Reshaping an antibody Fv against a Streptomyces DUF2188 protein

A histidine on a loop, with an arginine beside it, lay at the center of the site this antibody Fv was modelled to recognize on a DUF2188 domain-containing protein from Streptomyces. All structures and binding effects were computed, not measured.

Target: METQRYTIGKRDEEGFYPVTVDQTPAGTVHRRHGSWYATMPGHPVQRAADRHQAAAHLVTLIDQGKRPPSPLRPPSTHPPTGCAPP

Starting Fv: VH: QVQLQESGPGLVKPSETLSLTCTVSGGSMSDYLWSWIRQPPGKGLEWIGYINVNGDSEYNPSLKSRVTISVDTAKNQFSLNLNSVTAADTAVYYCARAAYFSSGNTAEEPVIDVWGQGTPVTVSS VL: DIVMTQSPLSLPVTPGEPASMSCRSSQSLLHPLFGLVLDWYLQKPGQSPQLLIYLASNRFSGVSDRFSGSGSGTNFTLKISRVEAEDVGVYYCMQSEEEPFTFGPGTKVDIK

Predicted structure:
């Protein structure tokens, strides 16, 4: 029996399936117009032929050390103070 | 260069099945959506549906009870069957390919980029 | 179903002058992942449609830079900077935000 490193959860109201990799939230997969798409927030969306290949993209991102941004910290609203651009 | 060619009978009797085939030359069928669109005489375009090589299909709900799109990758063809036709089904039928494009940093979306020349079909007694 | 409308339905043009036409959708075509999911096609007399502009503003390969597309949400514009005789035909917008994919009724461009 193969041990699967990801879990595809229940589809939400908007059609997205939450994905955990090694018990950690990694993003979502969803179907659109004959393809599947893997989304890790803050990273480029990747197209795949089925939900398992889409989830495998999220495993690859996790193995590269990438993580979704934390929702607990709002973005900074301070404008950067700085030098003129080059 | 990919080319699409529709084929099939130009005249179909009411209540019978309209059957069309699109032959794809100059390229593989993988990684695209294969679509049918029709245009009644002097009118606009109506999307019928698409299929991919894995057999995933979507149909216009107005036709869904009567339409089937199929793919035969061994022949590099996909087909349209429309059951129980009436005069309202008289149109030019186009096969088409949708390829995947992005805009800046967006994810890839299917866009119809190649059309066949169209084949007229008349439904008449 | 997303209803697409186009204005004007008939657009007489003079060669050498600019032309503009609009397309309106009954729902927003802005997708957070895919952008503005609206394409423009030209059907020249006696021909099948051909792609001009994809995803609102991107010219398809081989399309003259006289064509430009823009828009937001539910309102989209196709512009021709200098009309040529070869631009005659019916211009269709199409949405692919949701199935069924739907076309506008077309803007017929003709020489005055």
């Amino acid at each position: 029996m193969e041990t699967q490193r990801y879990t595809i959860g229940k589809r939400d109201e908007e059609g997205f399936y939450p994905v955990t990799v090694d018990q950690t939230p990694a993003g979502t997969v969803h179907r659109r117009h004959g393809s599947w798409y893997a989304t890790m927030p803050g990273h480029p969306v990747q197209r795949a032929a089925d939900r398992h290949q889409a989830a495998a993209h999220l495993v690859t991102l996790i193995d590269q050390g990438k993580r979704p941004p934390s929702p607990l910290r709002p973005p900074s609203t301070h404008p950067p103070t700085g030098c003129a651009p080059p | 260069q990919v080319q699409l060619q529709e084929s099939g009978p130009g005249l179909v009797k009411p209540s019978e099945t309209l059957s069309l085939t699109c032959t794809v030359s100059g390229g593989s069928m993988s990684d695209y959506l294969w679509s049918w669109i029709r245009q009644p005489p002097g009118k606009g375009l109506e999307w019928i549906g698409y299929i991919n090589v894995n057999g995933d299909s979507e149909y216009n709900p107005s036709l869904k009870s009567r339409v089937t799109i199929s793919v035969d990758t061994a022949k590099n063809q996909f087909s349209l069957n429309l059951n129980s036709v009436t005069a309202a089904d008289t149109a030019v039928y186009y096969c088409a390919r949708a390829a995947y494009f992005s805009s800046g940093n967006t994810a890839e979306e299917p866009v119809i980029d190649v059309w066949g020349q169209g084949t007229p079909v008349t439904v008449s007694s | 179903d997303i209803v697409m409308t186009q204005s004007p339905l008939s657009l007489p043009v003079t060669p050498g002058e600019p032309a503009s036409m609009s397309c309106r959708s009954s729902q927003s075509l802005l997708h957070p992942l895919f952008g503005l999911v609206l394409d423009w096609y030209l059907q020249k007399p006696g021909q099948s449609p051909q792609l001009l502009i994809y995803l609102a503003s991107n010219r398809f390969s081989g399309v003259s830079d006289r064509f430009s597309g823009s828009g937001s949400g539910t309102n989209f514009t196709l512009k021709i900077s200098r009309v040529e005789a070869e631009d005659v035909g019916v211009y269709y917008c199409m949405q692919s935000e949701e199935e069924p994919f739907t076309f506008g009724p077309g803007t017929k461009v003709d020489i005055k």

Numbering runs sequentially along each chain, with HC and LC marking the antibody's heavy and light chains. At the start, both chains surrounded target His33, while glutamates paired with target Arg31, Arg32 and Arg47. Each mutant was built on the best design so far and compared with it.

Mutant 1. HC Glu58, salt-bridged to target Arg31, went to Gln; HC Ala107, against target Val45, to Tyr; and HC Pro110, against target His33, to Ser. The mutant came out behind in the prediction. Tyr107 also reached target Pro80, but that probably could not offset the lost salt bridge and looser packing on His33.

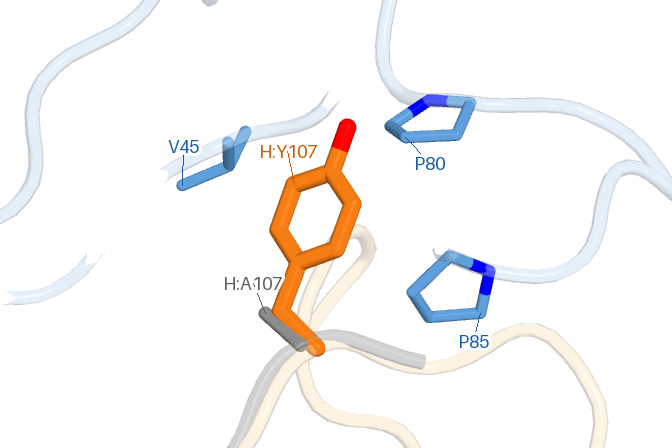
HC Ala107 to Tyr near target Val45, Pro80 and Pro85, with old side chains gray, new ones orange and target residues blue. Dashes in these pictures mark polar contacts in a single prediction; only those that persist from model to model count as bonds in the text.

Mutant 2. Two rings resting on target His33 were swapped: HC Tyr50 to Leu and LC Phe101 to Tyr. The modelled interface deteriorated sharply, leaving no reliable pose. The histidine's aromatic surroundings may tolerate little change in shape.

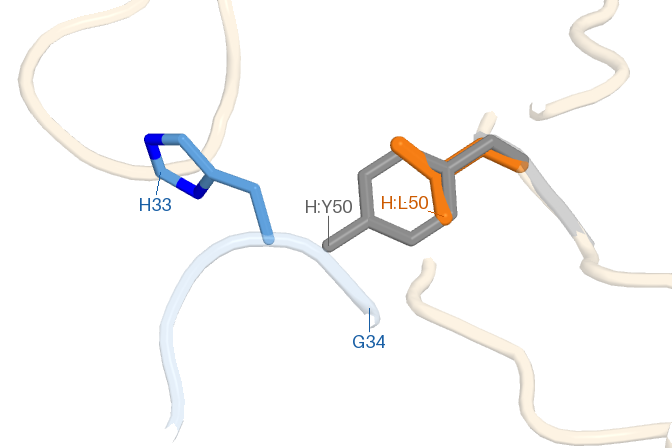
HC Tyr50 to Leu near target His33 and Gly34.

Mutant 3. HC Tyr50 to Arg replaced a neighbor of target His33, while LC His31 to Tyr and LC Val37 to Trp enlarged residues that grazed target Arg32. Predicted binding was far weaker, and the pose was uncertain. Crowding and added positive charge on an arginine-rich site were plausible causes.

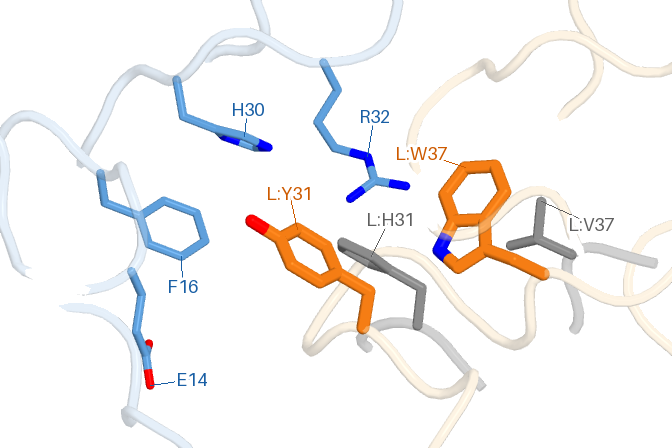
LC His31 to Tyr and LC Val37 to Trp near target Glu14, Phe16, His30 and Arg32.

Mutant 4. LC Leu33, on target Val45, became Tyr, and LC Phe101, on target His33, became Leu. This pair fell far behind in the prediction. Tyr33 still met Val45, but Leu101 hardly reached the histidine, suggesting that the missing ring mattered.

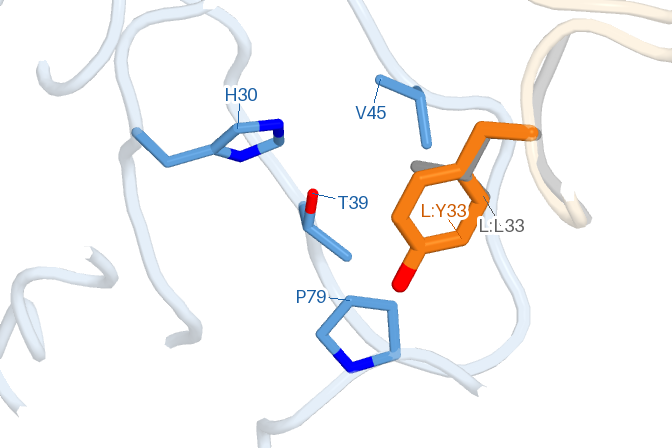
LC Leu33 to Tyr near target His30, Thr39, Val45 and Pro79.

Mutant 5. HC Ala107, on target Val45, and HC Glu109, bonded to target Arg32 and His33, both became Arg. LC Ser96, whose backbone bonded to that same pair, became Gly. The modelled interaction got much weaker, with no dependable pose. Arg109 may have been repelled by Arg32.

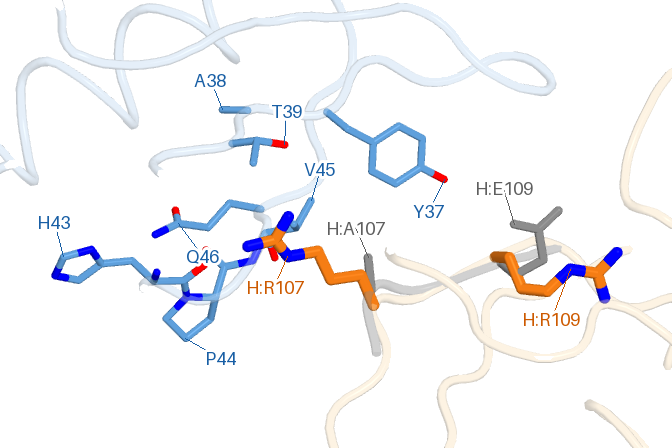
HC Ala107 and Glu109 to Arg near target Tyr37, Thr39, Val45 and their neighbors.

Mutant 6. HC Tyr100, which hydrogen-bonded to target Ser35 and the His33 backbone and leaned on Arg47, went to Thr. LC Val37, at the edge of target Arg32, went to Tyr. The mutant was predicted to bind far more weakly and could not be placed confidently. Threonine probably lacked the reach of Tyr100, and LC Tyr37 may have been too bulky.

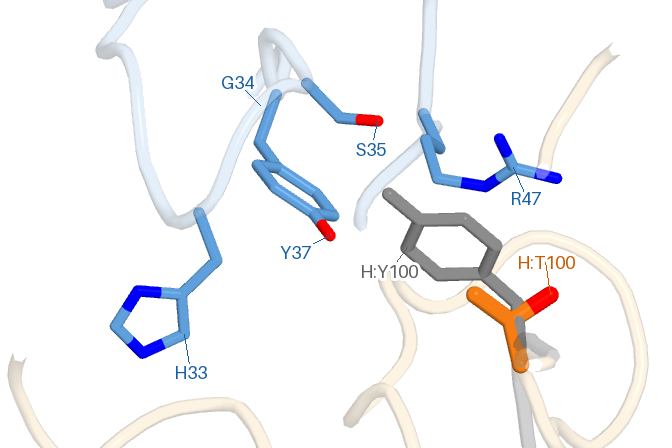
HC Tyr100 to Thr near target His33, Gly34, Ser35, Tyr37 and Arg47.

Mutant 7. HC Glu109 to Thr and HC Pro110 to Glu altered contacts with target Arg32 and His33, and LC Phe34 to Ile replaced a ring lying on target Arg32 and Tyr37. The modelled interface deteriorated. Thr109 hydrogen-bonded to Arg32 and Glu110 to Tyr37, but Ile34 and the HC Glu108 backbone lost hold of Tyr37. That edge of the interface had apparently loosened.

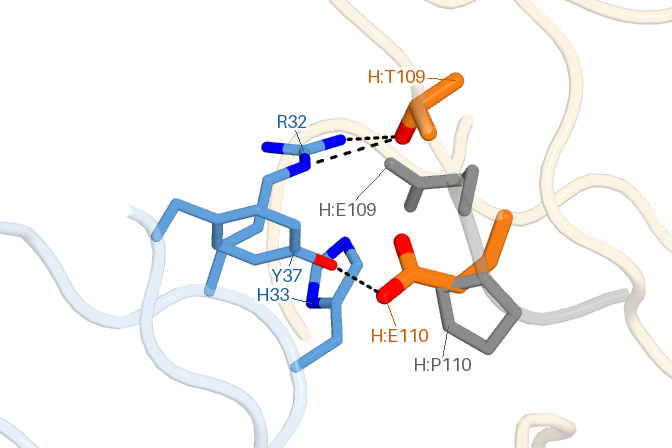
HC Pro110 to Glu and HC Glu109 to Thr near target Arg32, His33 and Tyr37.

Mutant 8. HC Glu58, paired with target Arg31, became Asp; LC Phe34, on target Arg32 and Tyr37, became Tyr; and LC Glu99, hydrogen-bonded to target His33, became Lys. Predicted binding weakened. Asp58 kept the salt bridge and Tyr34 added a hydrogen bond to target His30, so suspicion fell on Lys99, whose positive charge sat near Arg31.

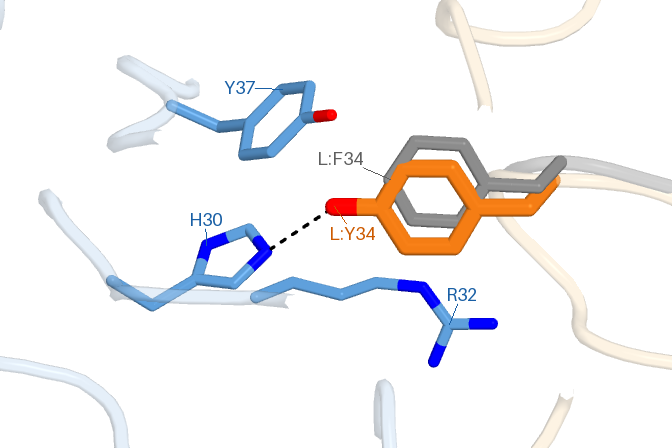
LC Phe34 to Tyr near target His30, Arg32 and Tyr37.

Mutant 9. Glycine replaced HC Asn52, hydrogen-bonded to the target Gly34 backbone, and LC Glu97, salt-bridged to target Arg32. The mutant came out behind in the prediction. Gly97 kept a backbone bond to Arg32, but both side-chain interactions vanished, which likely explained the decline.

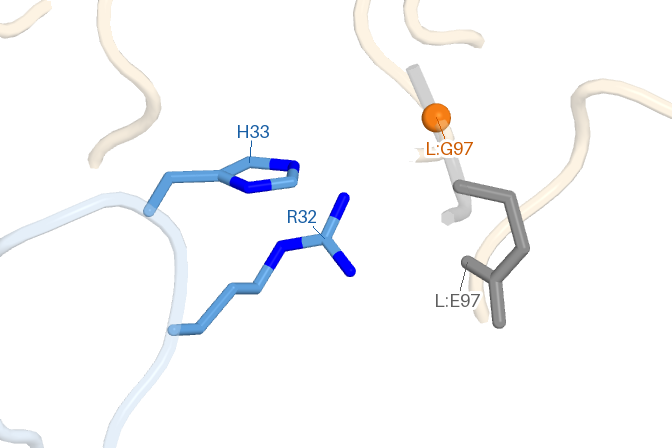
LC Glu97 to Gly near target Arg32 and His33.

Mutant 10. HC Leu33, brushing target His33 and Gly34, went to Ile; HC Tyr100, spanning target His33, Ser35 and Arg47, to Val; and LC Phe34, on target Arg32 and Tyr37, to His. The modelled interaction got weaker. Ile33 settled on Gly34 and LC His34 preserved the packing, but Val100 retained only Arg47, again hinting that this position needed reach.

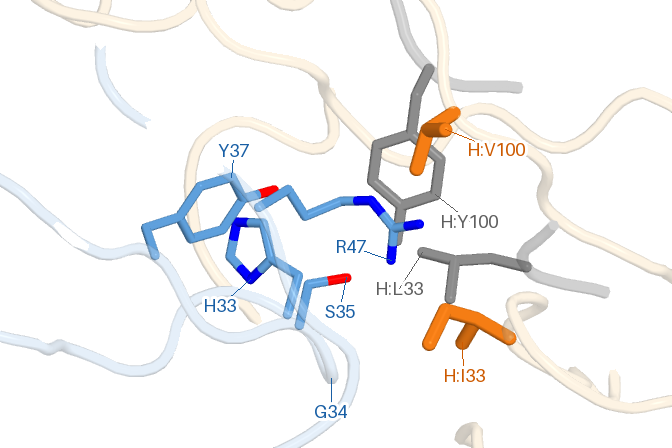
HC Tyr100 to Val and HC Leu33 to Ile near target His33, Gly34, Ser35, Tyr37 and Arg47.

Mutant 11. HC Tyr100, beside target Arg47, became Lys, and HC Glu109, paired with target Arg32, became Arg. The modelled interface deteriorated badly, and no convincing pose emerged. Each swap presumably set a positive charge against an arginine.

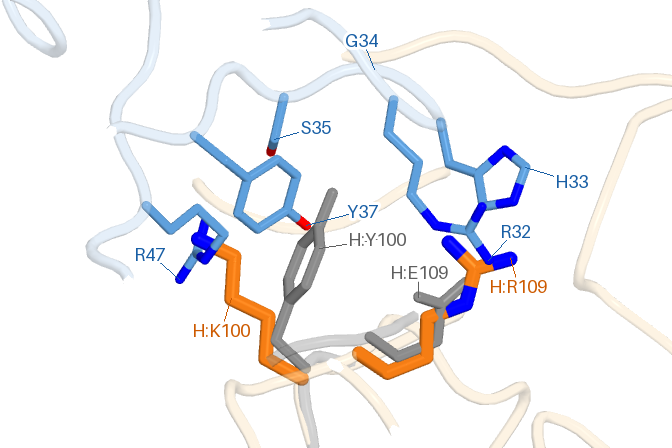
HC Tyr100 to Lys and HC Glu109 to Arg near target Arg32, His33, Arg47 and their neighbors.

Mutant 12. HC Glu58 to Asn removed the charge facing target Arg31, and LC Ser96 to Gln changed a residue whose backbone held target Arg32 and His33. Predicted binding was about level, so the starting design remained the best design so far. Gln96 kept the backbone bonds, and HC Asp56 took over the salt bridge, perhaps compensating for Glu58.

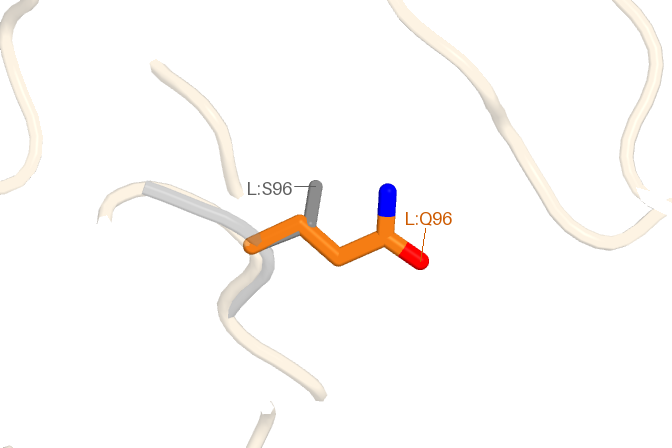
LC Ser96 to Gln, with no target residue close enough to be drawn.

Mutant 13. HC Leu33, lightly touching target His33 and Gly34, became Ala, and LC Phe101, against His33, became His. The mutant was predicted to bind much more weakly, with no trustworthy pose. A smaller side chain and a more polar ring may have eroded the histidine's hydrophobic surroundings.

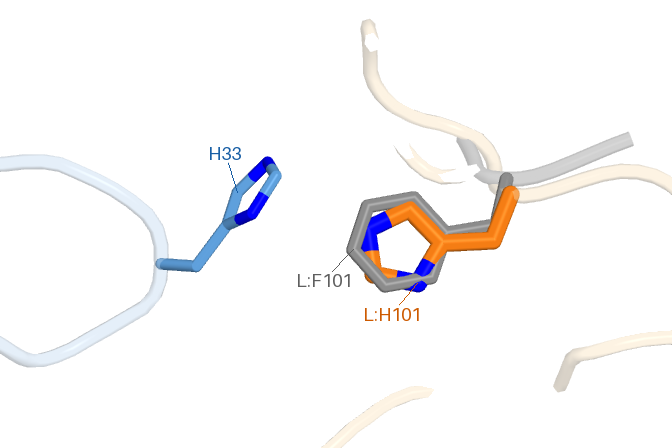
LC Phe101 to His near target His33.

Mutant 14. HC Glu109, bonded to target Arg32 and His33, went to Gly, and LC Val37, barely reaching Arg32, went to Gln. The modelled interface improved, and both swaps were carried forward. Gly109 made no lasting contact, while Gln37 hydrogen-bonded to Arg32 and HC Asn105 met target Pro44. Glycine may have made room for the slender, polar glutamine, though neither swap was tested alone.

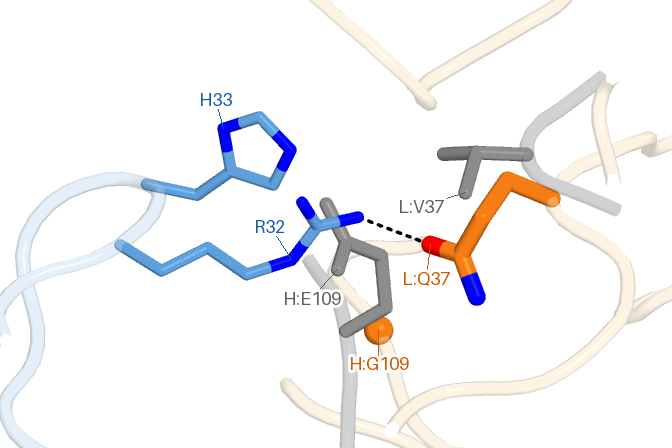
HC Glu109 to Gly and LC Val37 to Gln near target Arg32 and His33.

Mutant 15. HC Asn105, on target Pro44, became Asp; HC Glu108, salt-bridged to target Arg47, became Pro; and LC Leu33, on target Phe16 and Val45, became Phe. The modelled interaction was essentially unchanged, and the swaps were not kept. Pro108 lay against Arg47 and bonded to target Tyr37 through its backbone, while Phe33 covered target His30, Thr39 and Val45. Losing the salt bridge and the Pro44 contact may have cancelled these gains.

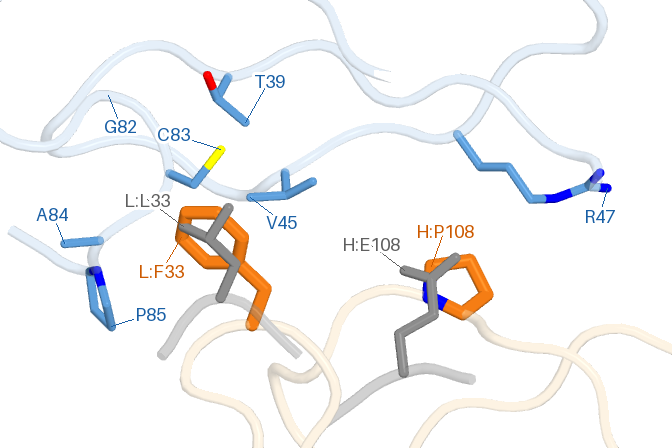
LC Leu33 to Phe and HC Glu108 to Pro near target Thr39, Val45, Arg47 and Cys83.

Mutant 16. HC Glu108 to Pro, at target Arg47, and LC Leu33 to Phe, at target Phe16 and Val45, were tried with HC Phe101 to Ile, at a position with no steady target contact. This mutant was predicted to bind more tightly, and all three swaps were kept. Pro108 repeated its contacts, and Phe33 now also reached target Phe16 and Cys83, plausibly filling that patch better. Ile101 still made no steady contact, so any contribution from it, or from retaining HC Asn105, was probably indirect.

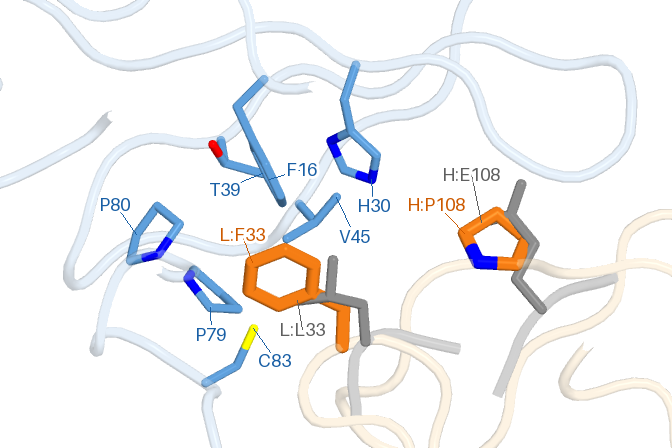
LC Leu33 to Phe and HC Glu108 to Pro near target Phe16, His30, Thr39, Val45 and Cys83.

Mutant 16, which also carried the swaps of mutant 14, was the best overall. It came out far ahead of the start in the prediction, with a confidently modelled interface.

Final Fv: VH: QVQLQESGPGLVKPSETLSLTCTVSGGSMSDYLWSWIRQPPGKGLEWIGYINVNGDSEYNPSLKSRVTISVDTAKNQFSLNLNSVTAADTAVYYCARAAYISSGNTAPGPVIDVWGQGTPVTVSS VL: DIVMTQSPLSLPVTPGEPASMSCRSSQSLLHPFFGLQLDWYLQKPGQSPQLLIYLASNRFSGVSDRFSGSGSGTNFTLKISRVEAEDVGVYYCMQSEEEPFTFGPGTKVDIK

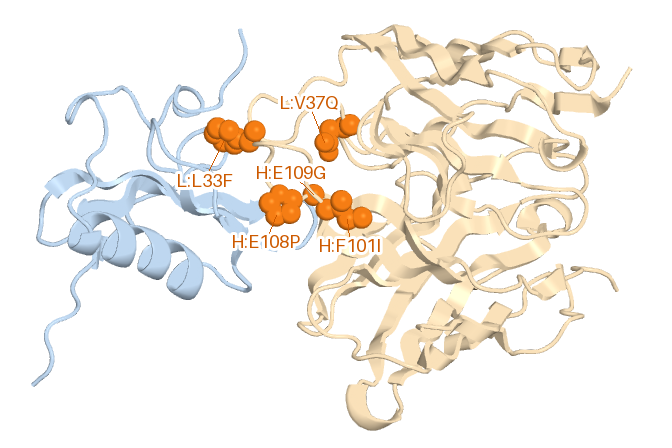
The final complex, with the target pale blue, the binder pale orange and changed side chains as orange spheres.

The predictions favored enclosing target His33 with HC Tyr50, HC Pro110 and LC Phe101, backed by hydrogen bonds from HC Tyr100 and LC Glu99. Target Arg32 suited an acid at LC 97, a ring at LC 34 and, with glycine at HC 109, a glutamine at LC 37. HC Asn52 held the target Gly34 backbone. The patch around target Val45 accommodated phenylalanine at LC 33, and target Arg47 accepted proline at HC 108 while pairing with HC Asp31. Although the swaps always came in groups, the predictions argued against adding positive charge near the arginines, putting large rings at LC 37, or replacing HC Tyr50, HC Tyr100 or LC Phe101.